Client: A methionine sits in the middle of the helical site on my target, the pre-rRNA-processing protein TSR2 from Nematocida, and both contacting helices of my 83-residue minibinder lean on it.

The target: MLGVDASSKLFFTAIMGWEPITDMIEEGLAPEEIDVISASISDTLSEFGRINKTDSIVLDLEDFLHSVFEEYGVSVSDELLSELVELVMKIHNTKNKNRE

The starting binder: ERRRWRFDGSKDFIEIAIEVAENGDDDTDDTSAFIKLLRAFFRYVRALIEEDEDLELVEELVEKVLRRFRRYIRRRIRERRAQ

Predicted complex (target, then binder):
Amino acid sequence: MLGVDASSKLFFTAIMGWEPITDMIEEGLAPEEIDVISASISDTLSEFGRINKTDSIVLDLEDFLHSVFEEYGVSVSDELLSELVELVMKIHNTKNKNRE
Amino acid sequence: ERRRWRFDGSKDFIEIAIEVAENGDDDTDDTSAFIKLLRAFFRYVRALIEEDEDLELVEELVEKVLRRFRRYIRRRIRERRAQ
């Protein structure tokens, strides 16, 4: 938890603002799990420079997030997943603006 | 020159935390998972500001969190009053 990199903290903050998050918290999503998800996103994206929506890593990220959040019994539409992925991409690309 | 923190996000956040503590009957004896989550959020945002991250991005993200959680707390209070 403490000592996580800046990208993980930004991803954590993005997940906290994501529409279905309070419903998932009611279903048992814990802060420690959001930390793990945020770190996983950061680790996954750390080897990439800027990413485009057509890159295959975006599909992998969508699949990962879908599988992780499915556990909490909250129906998450493709639209909601895309909103979170888009925000994650924005954060990552902002942090990596000099890496093309 | 001095960047205000910012809209009154801090006051709203404290108010939200108080409301959750007062209306979190189902989360009983401990600091609720919700309160733990809010504490982590505060810690991370403070660290991001100290790390000189893109403040416009941080403010955008923080605004969404505050709006989401304020709405959630108001809903919980309304549902409880309807019982």

Consultant: That is the target's M16. Every structure and outcome I describe is computed, and none is measured. Swaps are always in the binder, and each mutant is compared with the parent, the best design so far.

Client: Binder E60, in helix 3, forms a salt bridge with target K90. Does E60D make the binder stickier?

Consultant: No, it is predicted to be about equally sticky, so the parent stays. The shorter aspartate hardly reaches K90, which suggests the bridge is dispensable.

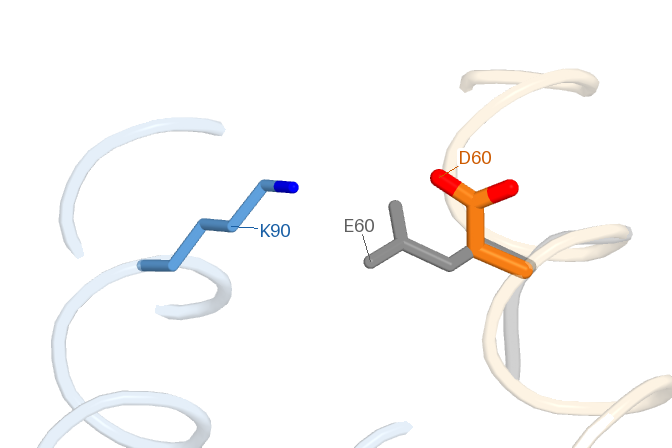
E60D beside target K90, with the old side chain gray, the new one orange and target residues blue. The close-ups each come from a single predicted structure, whose polar contacts are dashed; the text counts only contacts that most of the models share.

Client: R68, also in helix 3, rests against target E19 and T22. Does R68N disrupt association?

Consultant: No, predicted association is promoted, and this becomes the parent. The asparagine hydrogen-bonds to the backbone of target M16 and W18 and touches G17. A short amide probably suits this spot because glycine leaves the main chain accessible.

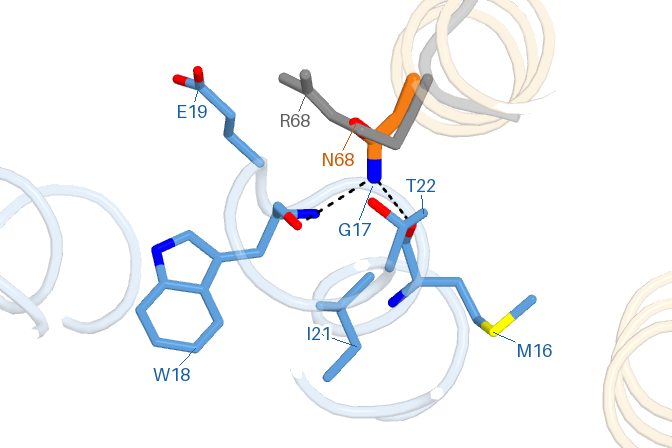
R68N with target M16, G17, W18, E19, I21 and T22.

Client: In helix 2, A40 touches target F12, and L48 covers target A6, K9 and L10. In helix 3, Y72 lies against target T22 and E26. How does A40L+L48N+Y72H affect the bound state?

Consultant: The modelled bound state is destabilised, and the pose shifts. H72 hydrogen-bonds to target T22, D23 and E26, but L40 trades F12 for target M16 and P31, and N48 keeps only K9. Lost hydrophobic contact may outweigh the new bonds, though no single swap can be blamed.

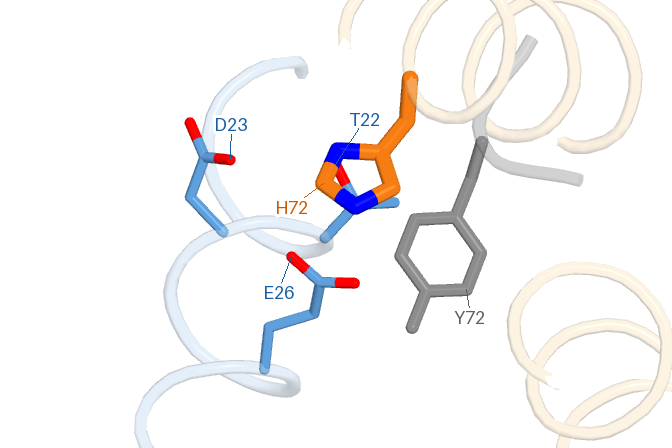
Y72H with target T22, D23 and E26.

Client: Binder S10 is in a loop, with no steady target contact. Briefly, S10P and binding?

Consultant: No real effect is predicted. Proline makes no lasting contact either, and the loop seems to tolerate its stiffness.

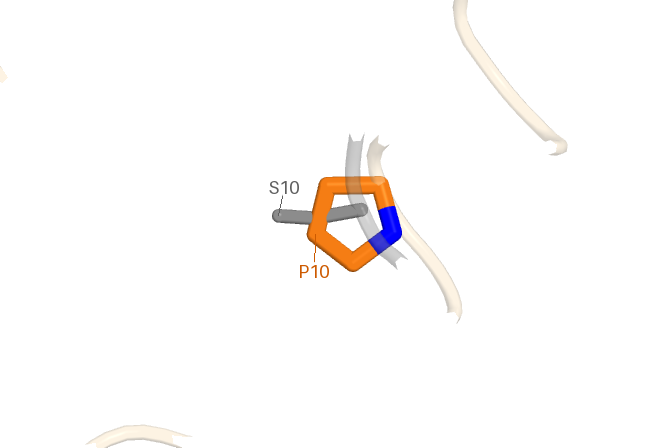
S10P, with no target residue near enough to draw.

Client: Back to L48 and its hold on target A6, K9 and L10. How do you rate L48D?

Consultant: Harmful to predicted binding, most likely. The aspartate forms a salt bridge with K9 but abandons A6 and L10. The pose shifts, and binder E51 loses its own bridge to K9. As with asparagine earlier, a small polar group seems a poor replacement for leucine's hydrocarbon.

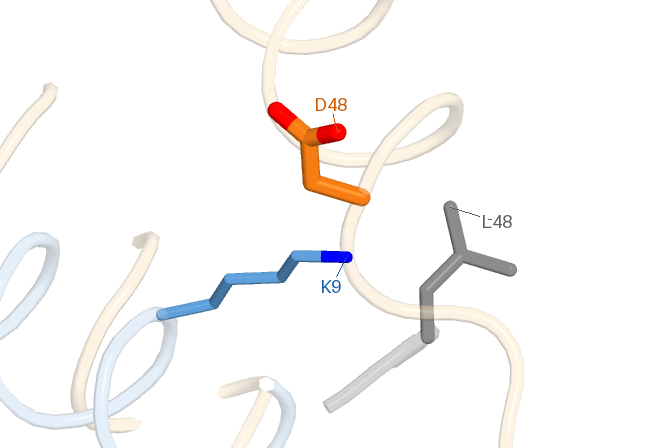
L48D near target K9, with the old binder laid onto the new pose.

Client: In helix 2, L37 touches target M16, I25 and P31, and F41 touches target T13. In helix 3, L57 meets target L10, I91 and T94. Which binds more tightly, L37S+F41Y+L57Y or the parent?

Consultant: The parent, by a wide predicted margin. S37 keeps only M16, while Y41 touches T13 and M16. Y57 reaches target K90 and hydrogen-bonds to the I91 backbone, but leaves L10 and T94. Losing both leucines plausibly costs hydrophobic fit, although the swaps can't be separated.

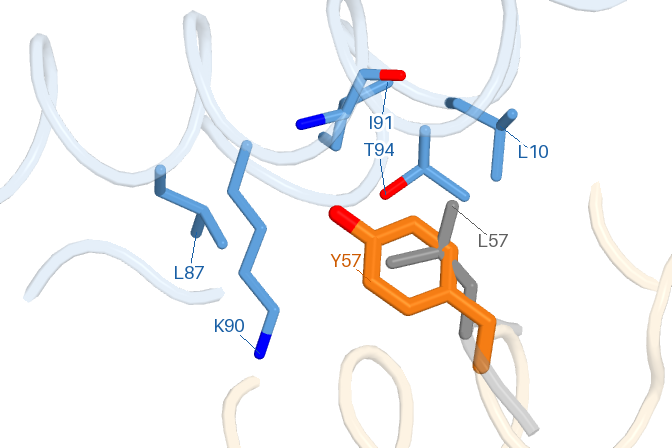
L57Y with target L10, L87, K90, I91 and T94.

Client: V45, in helix 2, has no steady contact with the target. Is V45Q any stickier?

Consultant: No, about the same in the prediction. Glutamine doesn't engage the target either, so this position probably contributes little despite belonging to a contacting helix.

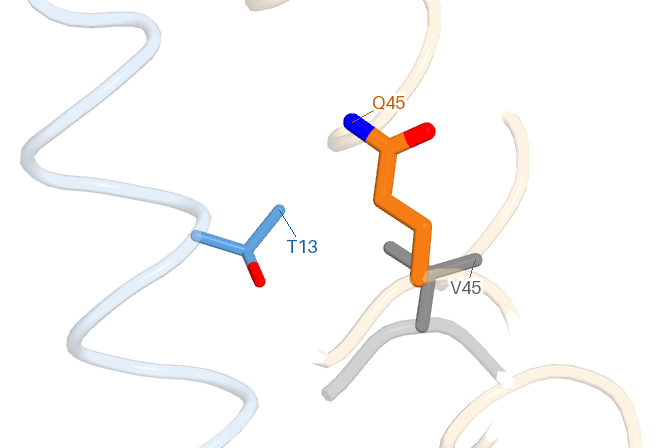
V45Q with target T13.

Client: V20, in helix 1, also lacks a regular partner on the target. Does V20L disrupt association?

Consultant: No, computed association is essentially unaffected. Leucine stays clear of the target too, and the binder apparently has room for it.

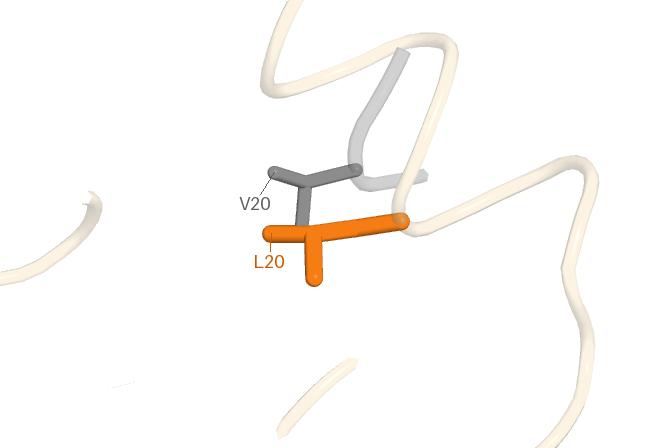
V20L, with no target residue close enough to show.

Client: Returning to E60 and its bridge to target K90, what does E60K do to the bound state?

Consultant: It is predicted to destabilise it. Lysine puts a positive charge close to K90, and binder L61 loses touch with target L10. Since aspartate was tolerated with hardly any contact, repulsion is a likelier cause than the missing bridge.

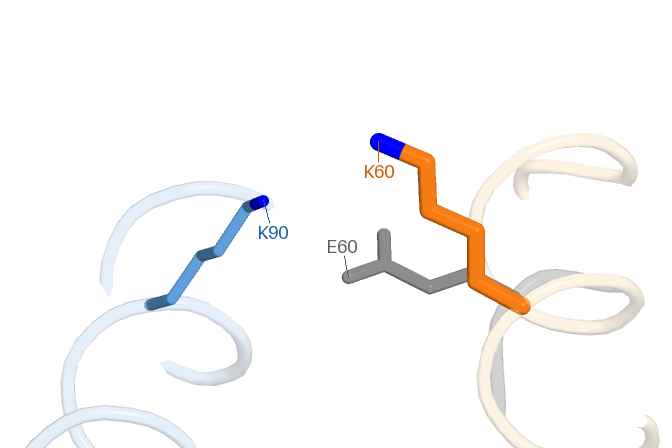
E60K beside target K90.

Client: L61, in helix 3, nestles among target L10, T13, A14, L87 and I91. L61P and binding?

Consultant: It severely impairs predicted binding. Proline retains only T13. It probably leaves the hydrophobic pocket underfilled, and it may distort the helix because it lacks a backbone NH.

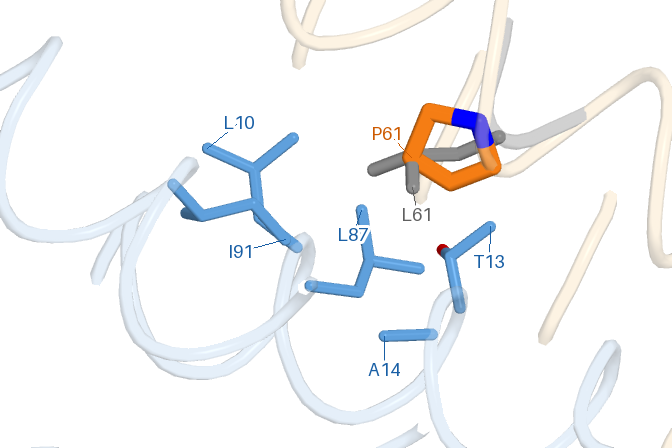
L61P with target L10, T13, A14, L87 and I91.

Client: Same leucine, same pocket. How would you rate L61Y?

Consultant: Very harmful to predicted binding, most likely. No reliable bound arrangement emerges, so I can't describe new contacts. A bulky ring with a hydroxyl may not fit a largely nonpolar pocket that accommodates leucine.

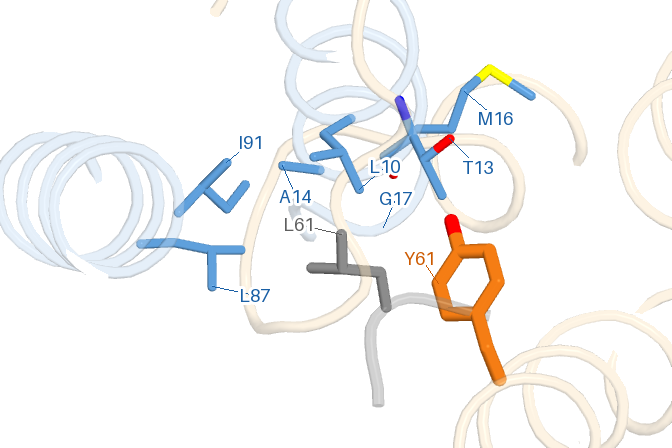
L61Y laid onto the parent's pose, with target L10, T13, A14, M16, G17, L87 and I91.

Client: In helix 2, Y44 touches target K9 and F12 and hydrogen-bonds to target D35, while E51 pairs with K9. F69, in helix 3, contacts target M16 and T22. Which binds more tightly, the parent or Y44F+E51R+F69Y?

Consultant: The parent is predicted to bind far more tightly. The pose moves, and none of the new residues holds a steady contact. F44 lacks the hydroxyl for D35, R51 has the same charge as K9, and Y69 adds polarity where phenylalanine met methionine. Any of these could contribute.

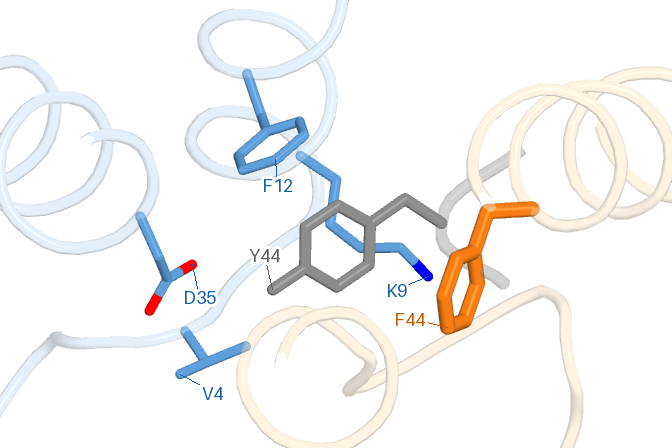
Y44F with target V4, K9, F12 and D35.

Client: I14, in a loop, and E15, in helix 1, make no steady target contact. D30, in helix 2, just grazes target E26. Does I14P+E15R+D30A make the binder stickier?

Consultant: Yes, it is predicted to be stickier, and it becomes the parent. None of the new side chains steadily touches the target, so their contacts don't explain the gain. Elsewhere, binder A33 now meets target P31, and binder F34 meets target T22 and I25. Removing an acid near E26 might let helix 2 settle closer, but no mutant isolates that swap.

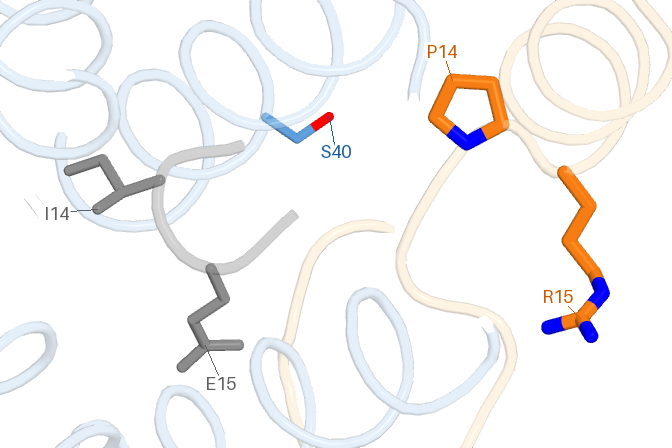
E15R and I14P with target S40, the old binder laid onto the new pose.

Client: Binder loop residues S10 and D25 have no lasting target contacts, and F69 lies against target M16 and T22. Does S10P+D25P+F69W disrupt association?

Consultant: Yes, predicted association is badly disrupted. W69 keeps those partners, adds target I25 and hydrogen-bonds to the M16 backbone. P10 reaches target K9 and F12, while P25 stays out of contact. However, the pose shifts, and binder A33 and F34 lose the contacts they just gained. S10P alone was neutral in an earlier parent, so I suspect the larger ring, the other proline or the combination.

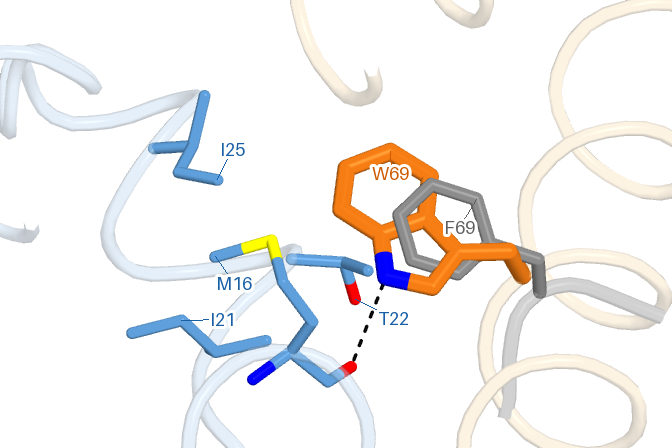
F69W with target M16, I21, T22 and I25.

Client: Loop residue E53 touches target A6 and pairs with target K95. In helix 3, K64 rests on target L87, and N68 bonds to the backbone of target M16 and W18. How would you characterise the bound state with E53A+K64E+N68F?

Consultant: Strongly destabilised in the prediction, with no trustworthy pose to inspect. Alanine can't form the salt bridge, phenylalanine can't supply the amide's hydrogen bonds, and position 64 reverses charge. I can't apportion the loss among them.

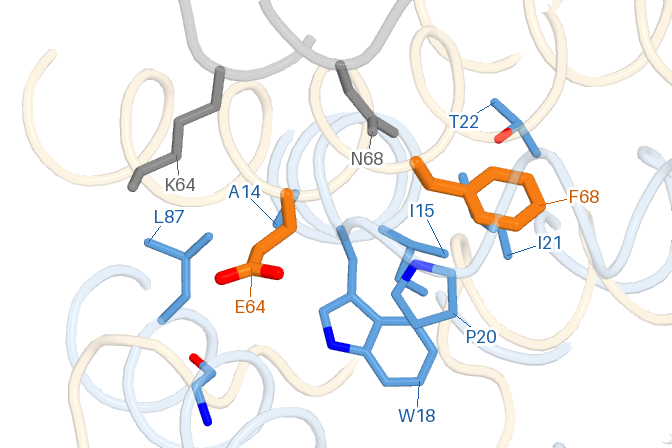
N68F and K64E laid onto the parent's pose, with target A14, I15, W18, P20, I21, T22, E83 and L87.

Client: E51 bridges to target K9, E53 meets target A6 and K95, and L61 fills the pocket beside target L10. Briefly, E51Y+E53A+L61F and binding?

Consultant: It greatly impairs predicted binding. Y51 only brushes A6 and A53 loses contact, so both salt bridges vanish. F61 keeps target T13, A14, L87 and I91 but misses L10. The lost charge pairs and the altered pocket fit could both matter.

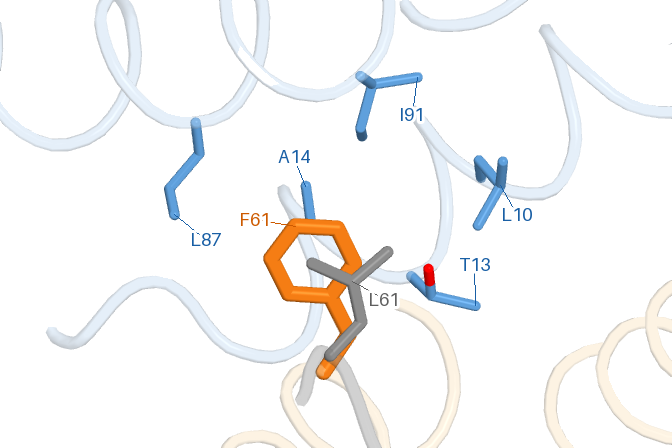
L61F with target L10, T13, A14, L87 and I91.

Client: Which design comes out best overall?

Consultant: The one carrying R68N and I14P+E15R+D30A. It is predicted to bind far better than the start, with a confidently modelled interface.

Its sequence: ERRRWRFDGSKDFPRIAIEVAENGDDDTDATSAFIKLLRAFFRYVRALIEEDEDLELVEELVEKVLRNFRRYIRRRIRERRAQ

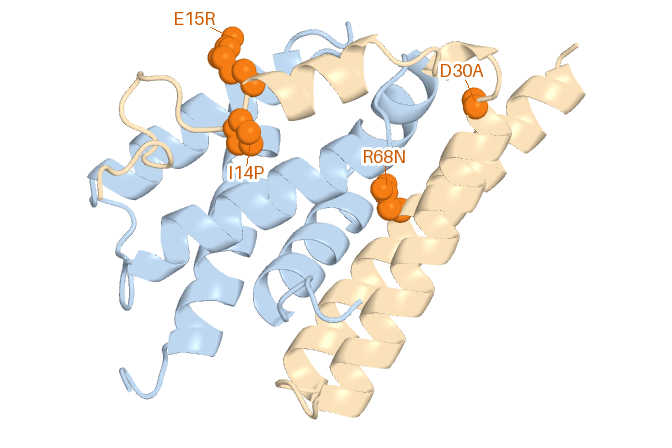
The whole final complex, with the target pale blue, the binder pale orange and side chains that differ from the start as orange spheres.

Client: So what does this target want from a binder?

Consultant: The predictions favor a hydrophobic centre with well-fitted side chains. Single swaps support leucine at binder position 61, in the pocket between target L10, A14, L87 and I91, and at 48, over target A6 and L10. They also favor asparagine over arginine at 68, where it reaches the backbone around target G17.

Combined swaps give weaker support for keeping binder L37 and F69 around target M16, L57 against target I91, and Y44 bonded to target D35. At the rim, the predictions favor binder acids at 51, 53 and 60, facing target K9, K95 and K90 respectively. Binder positions 10, 20 and 45 tolerate the single swaps tried. The things to avoid are proline or tyrosine at 61, a small polar residue at 48, and a positive charge facing target K90.